The target is a protein adenylyltransferase, a type of enzyme that transfers AMP onto proteins. The site is mostly helical, formed by the N-terminal stretch and a helix from later in the chain, with hydrophobic side chains set among acidic and other polar ones.

Target sequence: MDALSLLREHEPELKKRFSVAKIGIFGSFSRREERLDSDVDILVTFQEGKKTFDNFMGTKFYLEDLFQRKVDLVTDAALKPLIREPILQEVVYA

Starting binder, an antibody Fv: VH: QVQLVQSGAEVKKPGSSVKVSCKASGGTFSLHNYHWVRQAPGQGLEWIGRILLALGEINYNQKFKGRATITADKSTSTAYMELSSLRSEDTAVYYCARLSIIEGAAMAYWGQGTLVTVSS VL: QIQLTQSPSSLSASVGDRVTITCSASSSLRRLYWYQQKPGKAPKAWIYYTSNLASGVPSRFSGSGSGTDYTLTISSLQPEDFATYYCQQGDEFPYTFGGGTKVEIK

Backbone model:
């Protein structure tokens, strides 16, 4: 499973098209425990002032095409306090 | 630039098998989605299946499950589609295609096609 | 699986004509594509996500639709546009194509 390498190949386009600052994989794909129908868990941050609905949804749809499956796209600020630190420890950035 | 070059035309007898190759250049082979589509003479397009190398996933059209086998060789950047138990209805041009994610995952890169003729 | 019905199966038109081709899906789609194919050649991606033109596609082409009903329109037909056009859904496997619409010289 080479999901991280796939994400890394497309990071320049995500930065250019949607103003992505950082992007990484966590959850089952990060742990290589994914199932055939597993969602891909992605943590994203956008450039200052660029966290918009269009950039968020554009990133999500682009990634769903890339991975050919549902993507659970989450921003740093949307992480609930209880799960924030475990996710930040697990995430592997592109 | 992405380029897909397929193996040459083949003439096969009913009951035999054919294996069509698709050599990719101009990009990272192991990261991409490769689809197989066929077109019988004078007919429309029919999806056979695909391999997504980065995630190790293969999906087949149920119509071909049990007869079609999609594989890849990363060392030669080549995808393969093998169709067994050939019948005359399998006479078609067989295409490999790669998605362009920038263009909404459209099949944007196509091989030149491989004519497979099944006759007795 | 999702069935796509194209209409018409063929049409004859003159250079300069406005041409409309339809694609009807058996269920609602998010990913509807159009391909152009000329005799002896592989298909070319033409329109993606209903209305976005693929690279190099002339602006006289447009796509529209939602739900189950989609169209491809050529505002002023040119000699190089005589071809067969296929719709394709990318929502679920198996991917399926419409039966094609052959656009011919009148």
């Amino acid at each position: 499973m080479d999901a991280l390498s796939l994400l890394r190949e497309h990071e320049p386009e995500l930065k250019k098209r949607f103003s992505v600052a950082k992007i990484g994989i966590f959850g089952s794909f990060s742990r290589r425990e994914e199932r055939l129908d597993s969602d891909v868990d992605i943590l994203v941050t956008f450039q200052e002032g660029k966290k918009t609905f269009d950039n968020f949804m554009g990133t999500k749809f682009y990634l769903e095409d890339l991975f050919q499956r549902k993507v659970d796209l989450v921003t740093d600020a949307a992480l609930k306090p209880l799960i924030r630190e475990p996710i930040l420890q697990e995430v592997v950035y592109a | 630039q992405v380029q897909l070059v397929q193996s040459g035309a083949e003439v096969k007898k009913p009951g035999s098998s054919v294996k069509v190759s698709c050599k990719a250049s101009g990009g990272t082979f192991s990261l991409h989605n490769y689809h197989w589509v066929r077109q019988a003479p004078g007919q429309g397009l029919e999806w056979i299946g695909r391999i997504l190398l980065a995630l190790g996933e293969i999906n087949y059209n149920q119509k071909f499950k049990g007869r079609a086998t999609i594989t890849a060789d990363k060392s030669t950047s080549t995808a393969y589609m093998e169709l067994s138990s050939l019948r005359s209805e399998d006479t078609a041009v067989y295409y490999c295609a790669r998605l362009s994610i920038i263009e909404g995952a459209a099949m944007a890169y196509w091989g030149q096609g491989t004519l497979v003729t099944v006759s007795s | 699986q999702i069935q796509l019905t194209q209409s018409p199966s063929s049409l004859s038109a003159s250079v300069g004509d406005r041409v409309t081709i339809t694609c009807s899906a058996s269920s609602s789609l998010r990913r509807l594509y159009w391909y152009q194919q000329k005799p002896g050649k592989a298909p070319k991606a033409w329109i993606y996500y209903t209305s976005n033109l693929a690279s190099g596609v002339p602006s006289r082409f447009s796509g529209s639709g939602s739900g189950t009903d989609y169209t491809l329109t050529i505002s002023s037909l040119q000699p190089e546009d005589f071809a067969t056009y296929y719709c394709q859904q990318g929502d679920e496997f198996p991917y399926t194509f419409g039966g094609g619409t052959k656009v011919e010289i009148k």

Residues are numbered sequentially along each chain, with the binder's marked VH or VL. The structures and effects on binding described here are a prediction model's presumably reasonable guesses, and none has been measured. Each mutant is made from and compared with the working design, the best so far.

## Mutant 1: VH Leu31

Valine in place of VH Leu31 reduces predicted binding. The leucine, in CDR-H1, lies against target Ser5, Leu6 and Glu9, whereas the mutant cannot be placed reliably on the target. Valine may be too short to reach this helix.

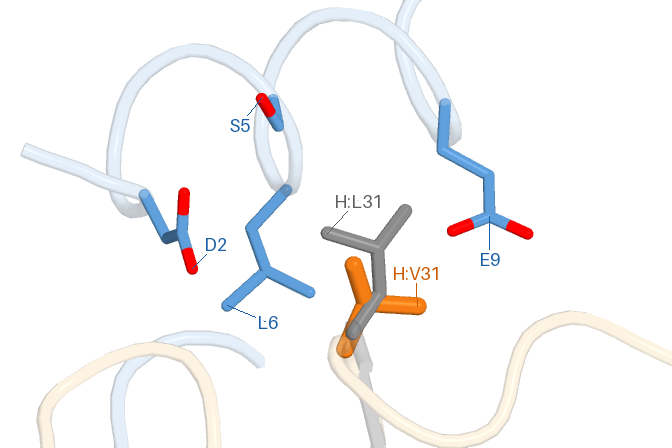
Valine in place of VH Leu31 near target Ser5, Leu6 and Glu9, with the old side chain gray, the new one orange and target residues blue. Throughout, dashed lines are the polar contacts of just the one model drawn; a bond that most other predictions lack is treated as absent in the text.

## Mutant 2: VH Ile101

With threonine in place of VH Ile101, the design ranks lower. This CDR-H3 isoleucine nestles among target His10, Tyr62 and Leu66. The mutant's binding mode is uncertain, but a smaller side chain bearing a hydroxyl probably suits this largely nonpolar patch less well.

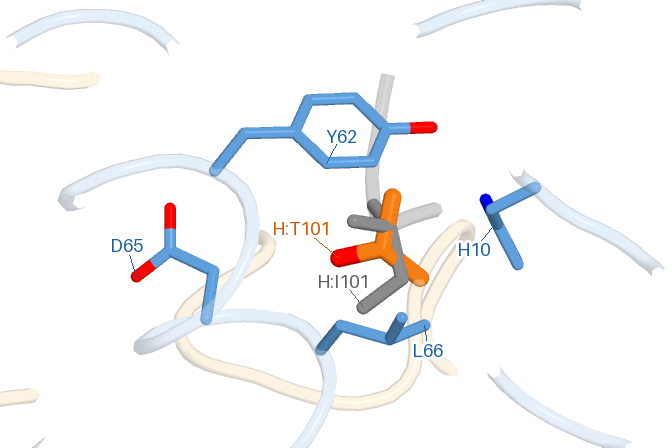
Threonine in place of VH Ile101, overlaid on the earlier pose beside target His10, Tyr62 and Leu66.

## Mutant 3: VL Arg31

Histidine in place of VL Arg31 is predicted to be damaging. The arginine forms a salt bridge from CDR-L1 to target Asp65. Histidine is shorter and mostly uncharged, so it likely cannot maintain that pairing, although no dependable structure of the mutant complex emerges.

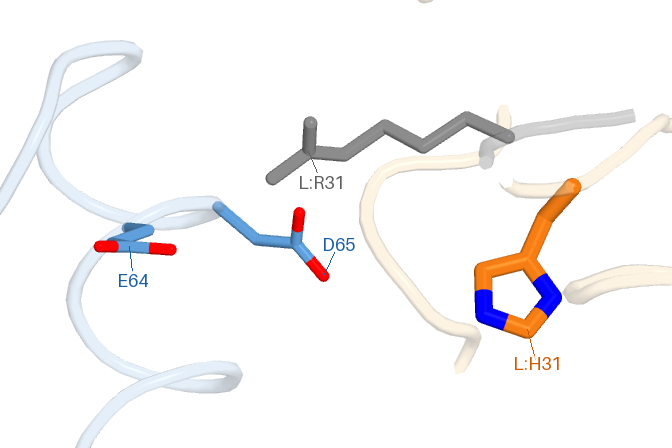
Histidine in place of VL Arg31, overlaid on the earlier pose beside target Glu64 and Asp65.

## Mutant 4: VH Ala54 and Ile101

Arginine in place of VH Ala54, with tryptophan in place of VH Ile101, is computed to be unfavorable. The CDR-H2 alanine touches target Leu6 and makes a backbone-to-backbone hydrogen bond with target Asp2, while the isoleucine occupies the patch around target Tyr62. Either bulky replacement could crowd the interface, but the mutant's placement is unresolved and the swaps cannot be judged separately.

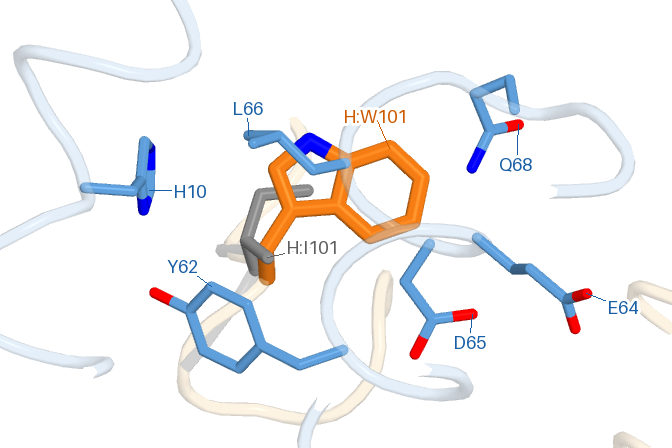
Tryptophan in place of VH Ile101, overlaid on the earlier pose near target His10, Tyr62 and Leu66.

## Mutant 5: VH Leu52

Phenylalanine in place of VH Leu52 greatly improves predicted binding. From this CDR-H2 position, leucine rests only on target Gln68, while the ring also reaches target Leu6 and Phe67. The broader hydrophobic contact apparently outweighs the losses: VH Leu55 leaves target Phe67, and VL Tyr95 gives up its hydrogen bond to target Gln68. The swap enters the working design.

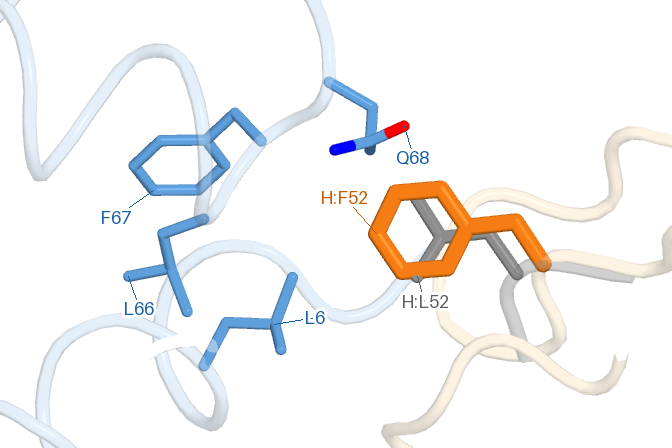
Phenylalanine in place of VH Leu52, with target Leu6, Phe67 and Gln68.

## Mutant 6: VH His32 and Leu99

Proline in place of VH His32 and aspartate in place of VH Leu99 together rank far lower. The original residues only graze target Glu9 and Gln68, respectively, and the mutant has no trustworthy binding geometry. Proline might distort CDR-H1, or aspartate might bury a charge at the base of CDR-H3.

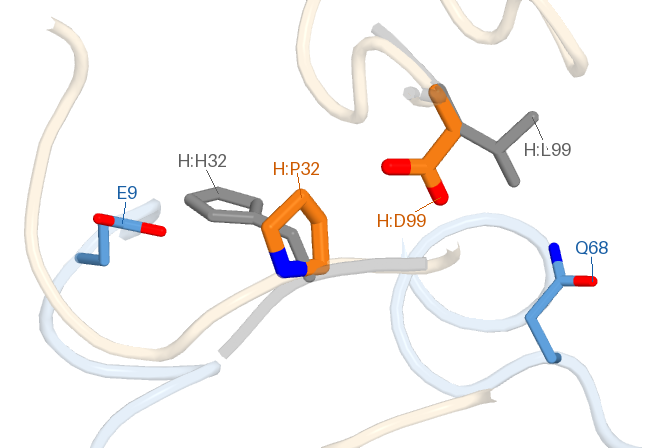
Proline in place of VH His32 and aspartate in place of VH Leu99, overlaid on the earlier pose with target Glu9 and Gln68.

## Mutant 7: VH Gly104

Asparagine in place of VH Gly104 is predicted to be deleterious. The glycine hardly meets target Asp65, and asparagine adds a hydrogen bond to it, so the contacts do not explain the decline. CDR-H3 may need glycine's backbone freedom here.

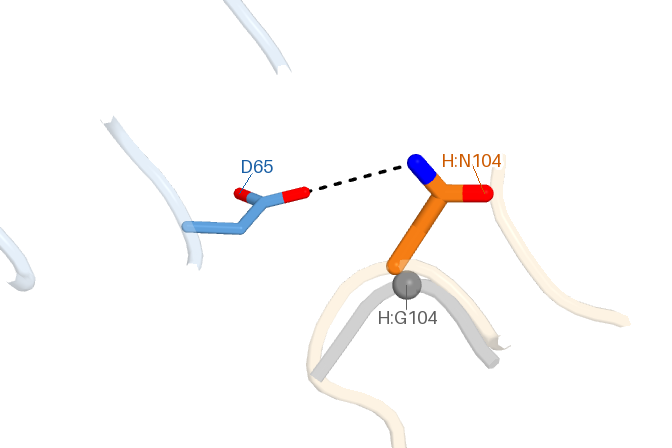
Asparagine in place of VH Gly104, beside target Asp65.

## Mutant 8: VH His32

Tyrosine in place of VH His32 leaves predicted binding essentially unchanged. Where histidine skims target Glu9, tyrosine lies against target Leu6, Glu9 and His10 and hydrogen-bonds to the latter two. VH Leu31 loses its contact with target Glu9, perhaps offsetting the gain. The working design keeps histidine.

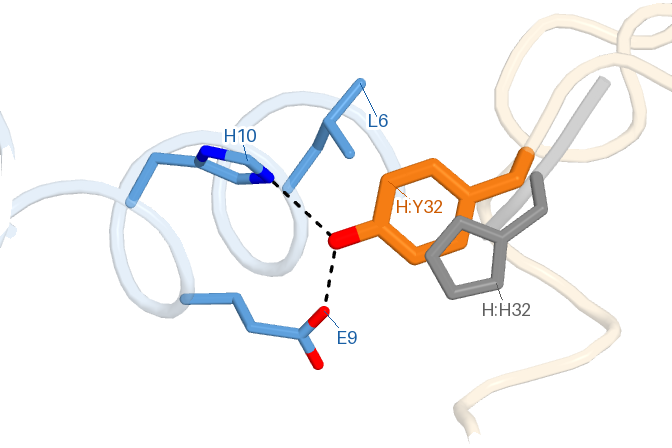
Tyrosine in place of VH His32, with target Leu6, Glu9 and His10.

## Mutant 9: VH Glu57

Leucine in place of VH Glu57 is predicted to be advantageous. A salt bridge from CDR-H2 to target Arg69 gives way to glancing contacts with target Leu36, Gln68 and Arg69. Nearby, VH Arg50 gains a hydrogen bond to target Gln68, and VH Leu55 settles onto target Leu6 and Phe67 as VH Phe52 leaves the latter. The benefit may therefore come from a better seating of the whole loop. This swap is carried forward.

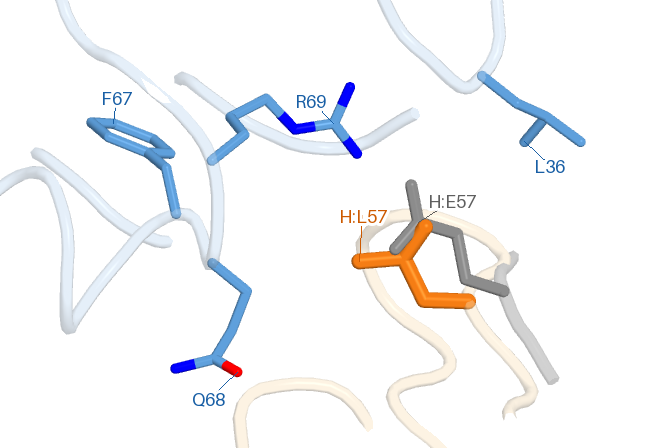
Leucine in place of VH Glu57, with target Leu36, Gln68 and Arg69.

## Mutant 10: VH Leu57

Tryptophan in place of VH Leu57 sharply reduces predicted binding. The indole leans on target Arg69, which leucine only brushes, while VH Leu55 loses target Met1. Its bulk may displace the loop, though these modest changes hardly account for so large a drop.

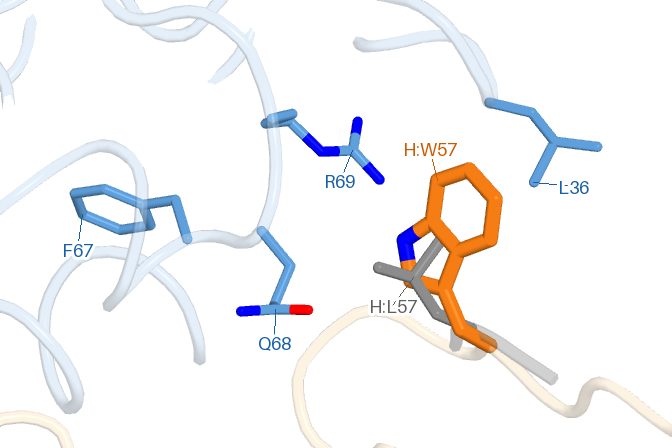
Tryptophan in place of VH Leu57, with target Leu36, Gln68 and Arg69.

## Mutant 11: VH Phe52 and VL Tyr95

Alanine in place of VH Phe52, with isoleucine in place of VL Tyr95, is computed to be highly unfavorable. Neither new residue keeps a stable hold on the target. VH Asn33 loses target Gln68, and VH Leu55 trades target Ala3 for Gln68. Removing the ring from target Leu6 and Gln68 is a plausible cause, since the CDR-L3 tyrosine makes only marginal contact, but either swap could contribute.

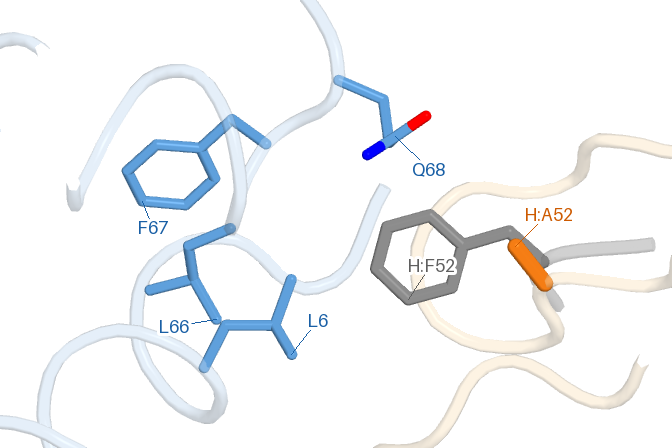
Alanine in place of VH Phe52, with target Leu6, Phe67 and Gln68.

## Mutant 12: VH Arg50

Lysine in place of VH Arg50 ranks lower. Both side chains hydrogen-bond from CDR-H2 to target Gln68, so the contacts leave the difference unexplained. Arginine's flat guanidinium group may offer better geometry.

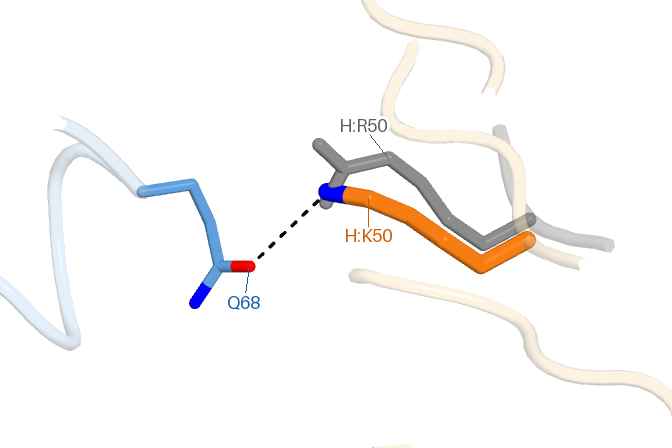
Lysine in place of VH Arg50, beside target Gln68.

## Mutant 13: VH Arg50 and Ile102

Tyrosine in place of VH Arg50 and phenylalanine in place of VH Ile102 are jointly predicted to be very damaging. In the working design, the arginine bonds to target Gln68, and the CDR-H3 isoleucine rests on target Glu13 with a backbone hydrogen bond to target Arg17. Either ring may fit poorly, but the mutant complex is too uncertain to say which.

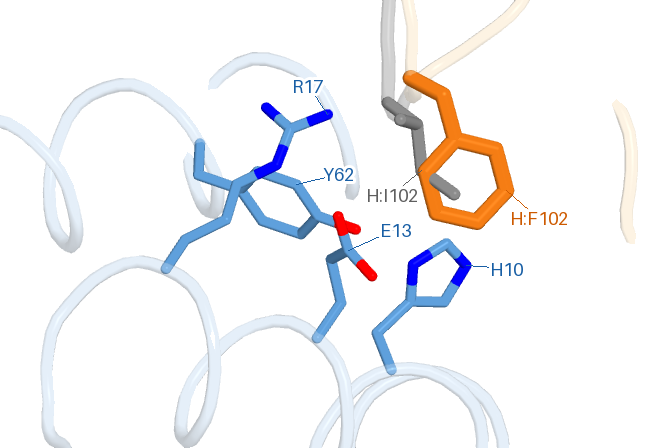
Phenylalanine in place of VH Ile102, with target His10, Glu13, Arg17 and Tyr62.

## Mutant 14: VL Tyr49 and Ala54

Histidine in place of VL Tyr49, with leucine in place of VL Ala54, is predicted to be beneficial. Both lie in CDR-L2. Histidine preserves tyrosine's hydrogen bond to target Asp65, and VL position 54 makes no lasting target contact before or after. The contacts reveal neither the reason for the gain nor which swap supplies it. Both join the working design.

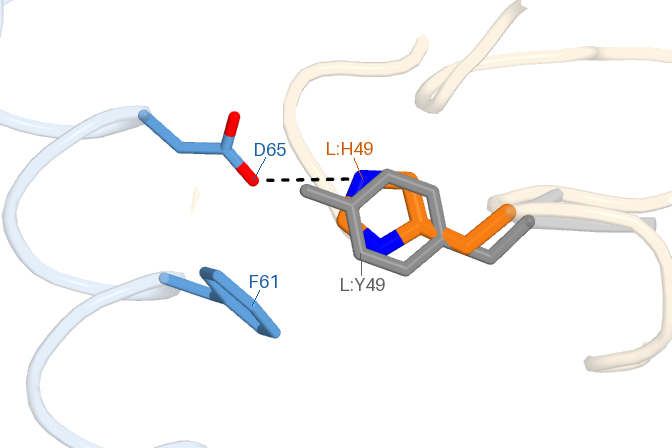
Histidine in place of VL Tyr49, with target Phe61 and Asp65.

## Mutant 15: VH Phe52 and VL Tyr48

With threonine in place of VH Phe52 and phenylalanine in place of VL Tyr48, the design ranks far lower. No convincing arrangement of the complex is found. Threonine probably cannot span target Leu6 and Gln68 as the ring does, echoing the mutant with alanine there. The framework tyrosine only grazes target Arg17, but its swap may also matter.

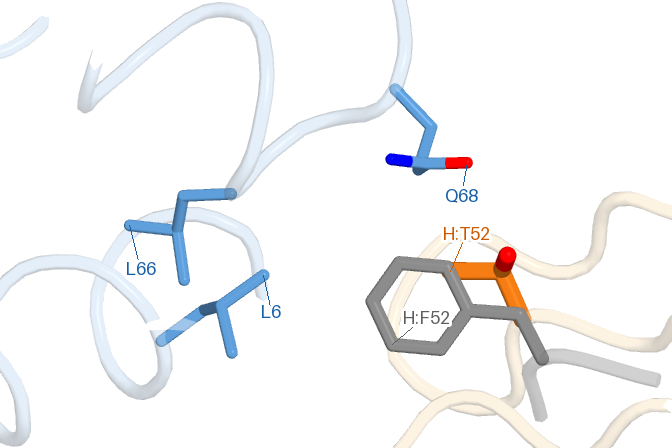
Threonine in place of VH Phe52, with target Leu6, Leu66 and Gln68.

## Mutant 16: VH His32

Tyrosine in place of VH His32, now made in the updated working design, is predicted to be strongly deleterious. It turns histidine's faint contact with target Glu9 into a hydrogen bond, but lacks the packing and the bond to target His10 seen in mutant 8. The swaps adopted since then may have changed how the ring can sit. A swap tolerated in one background need not be tolerated in another.

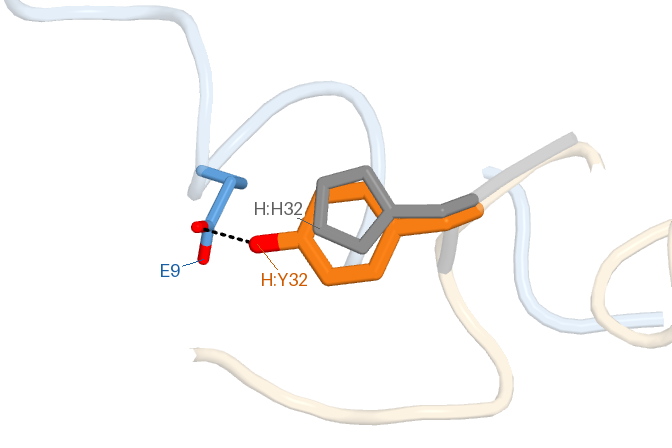
Tyrosine in place of VH His32, beside target Glu9.

## Mutant 17: VH Leu55 and Ile102

Valine in place of VH Leu55, with threonine in place of VH Ile102, greatly reduces predicted binding. Leucine covers target Ala3, Leu6 and Phe67, whereas valine reaches only target Met1. Threonine retains the contacts with target Glu13 and Arg17, though neighboring VH Ile101 loses target Asp65. Lost hydrophobic packing is a likely explanation, but neither swap is tested alone.

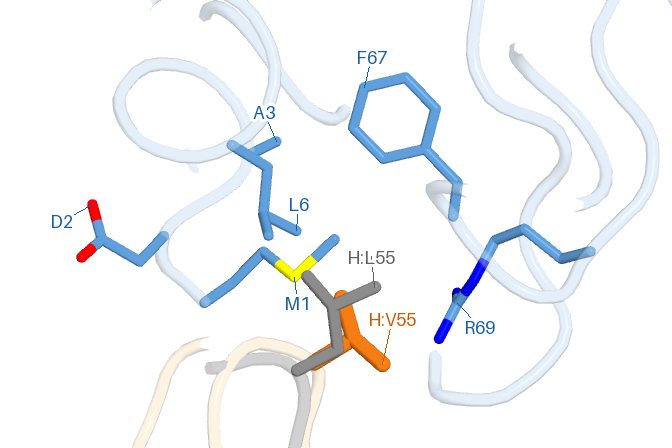
Valine in place of VH Leu55, with target Met1, Ala3, Leu6 and Phe67.

## Mutant 18: VL His49

Isoleucine in place of VL His49 is computed to be very unfavorable. The hydrogen bond to target Asp65 disappears, and no persistent contact replaces it. Tyrosine and histidine both supply that bond, which suggests that this position needs a donor.

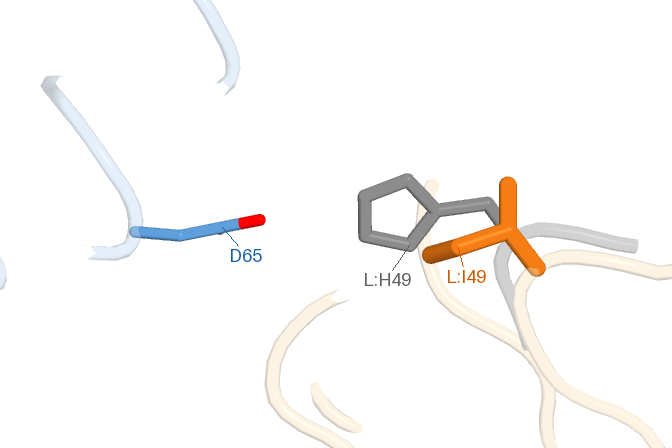
Isoleucine in place of VL His49, beside target Asp65.

## The final design and what the target favors

The best design overall is mutant 14, which ranks far higher than the start. It carries phenylalanine in place of VH Leu52, leucine in place of VH Glu57, histidine in place of VL Tyr49 and leucine in place of VL Ala54, and its interface is predicted with confidence.

Final sequence: VH: QVQLVQSGAEVKKPGSSVKVSCKASGGTFSLHNYHWVRQAPGQGLEWIGRIFLALGLINYNQKFKGRATITADKSTSTAYMELSSLRSEDTAVYYCARLSIIEGAAMAYWGQGTLVTVSS VL: QIQLTQSPSSLSASVGDRVTITCSASSSLRRLYWYQQKPGKAPKAWIYHTSNLLSGVPSRFSGSGSGTDYTLTISSLQPEDFATYYCQQGDEFPYTFGGGTKVEIK

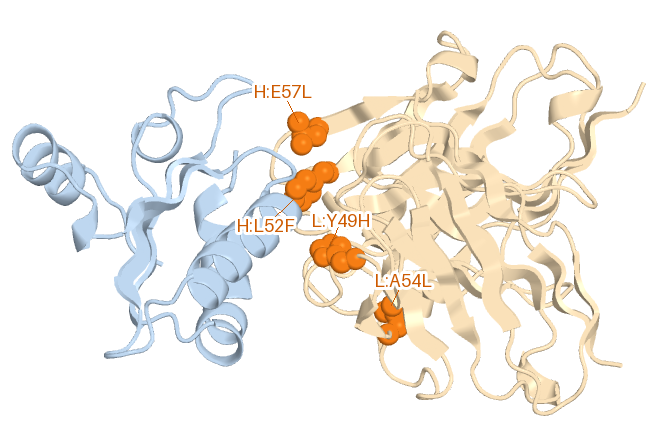
The whole final complex, with the target pale blue, the binder pale orange and the side chains that differ from the start as orange spheres.

The predictions favor a hydrophobic CDR-H2 over target Ala3, Leu6 and Phe67, with an aromatic ring at VH 52, leucine at VH 55 and probably a small residue at VH 54, whose backbone bonds to target Asp2. At VH 57, beside target Leu36, leucine is preferred to both glutamate and tryptophan. VH Leu31 adds to the cover on target Leu6, while isoleucines at VH 101 and 102 extend the packing across target His10, Glu13, Tyr62 and Leu66.

The favored polar contacts center on target Asp65, which takes a salt bridge from VL Arg31 and a hydrogen bond from a donor at VL 49, and on target Gln68, which pairs with VH Arg50.

The predictions argue against shortening the hydrophobic side chains, removing the partners of target Asp65 or putting bulky rings where aliphatic residues already fit. They also favor keeping VH His32 and Gly104, where an added hydrogen bond brings no computed gain.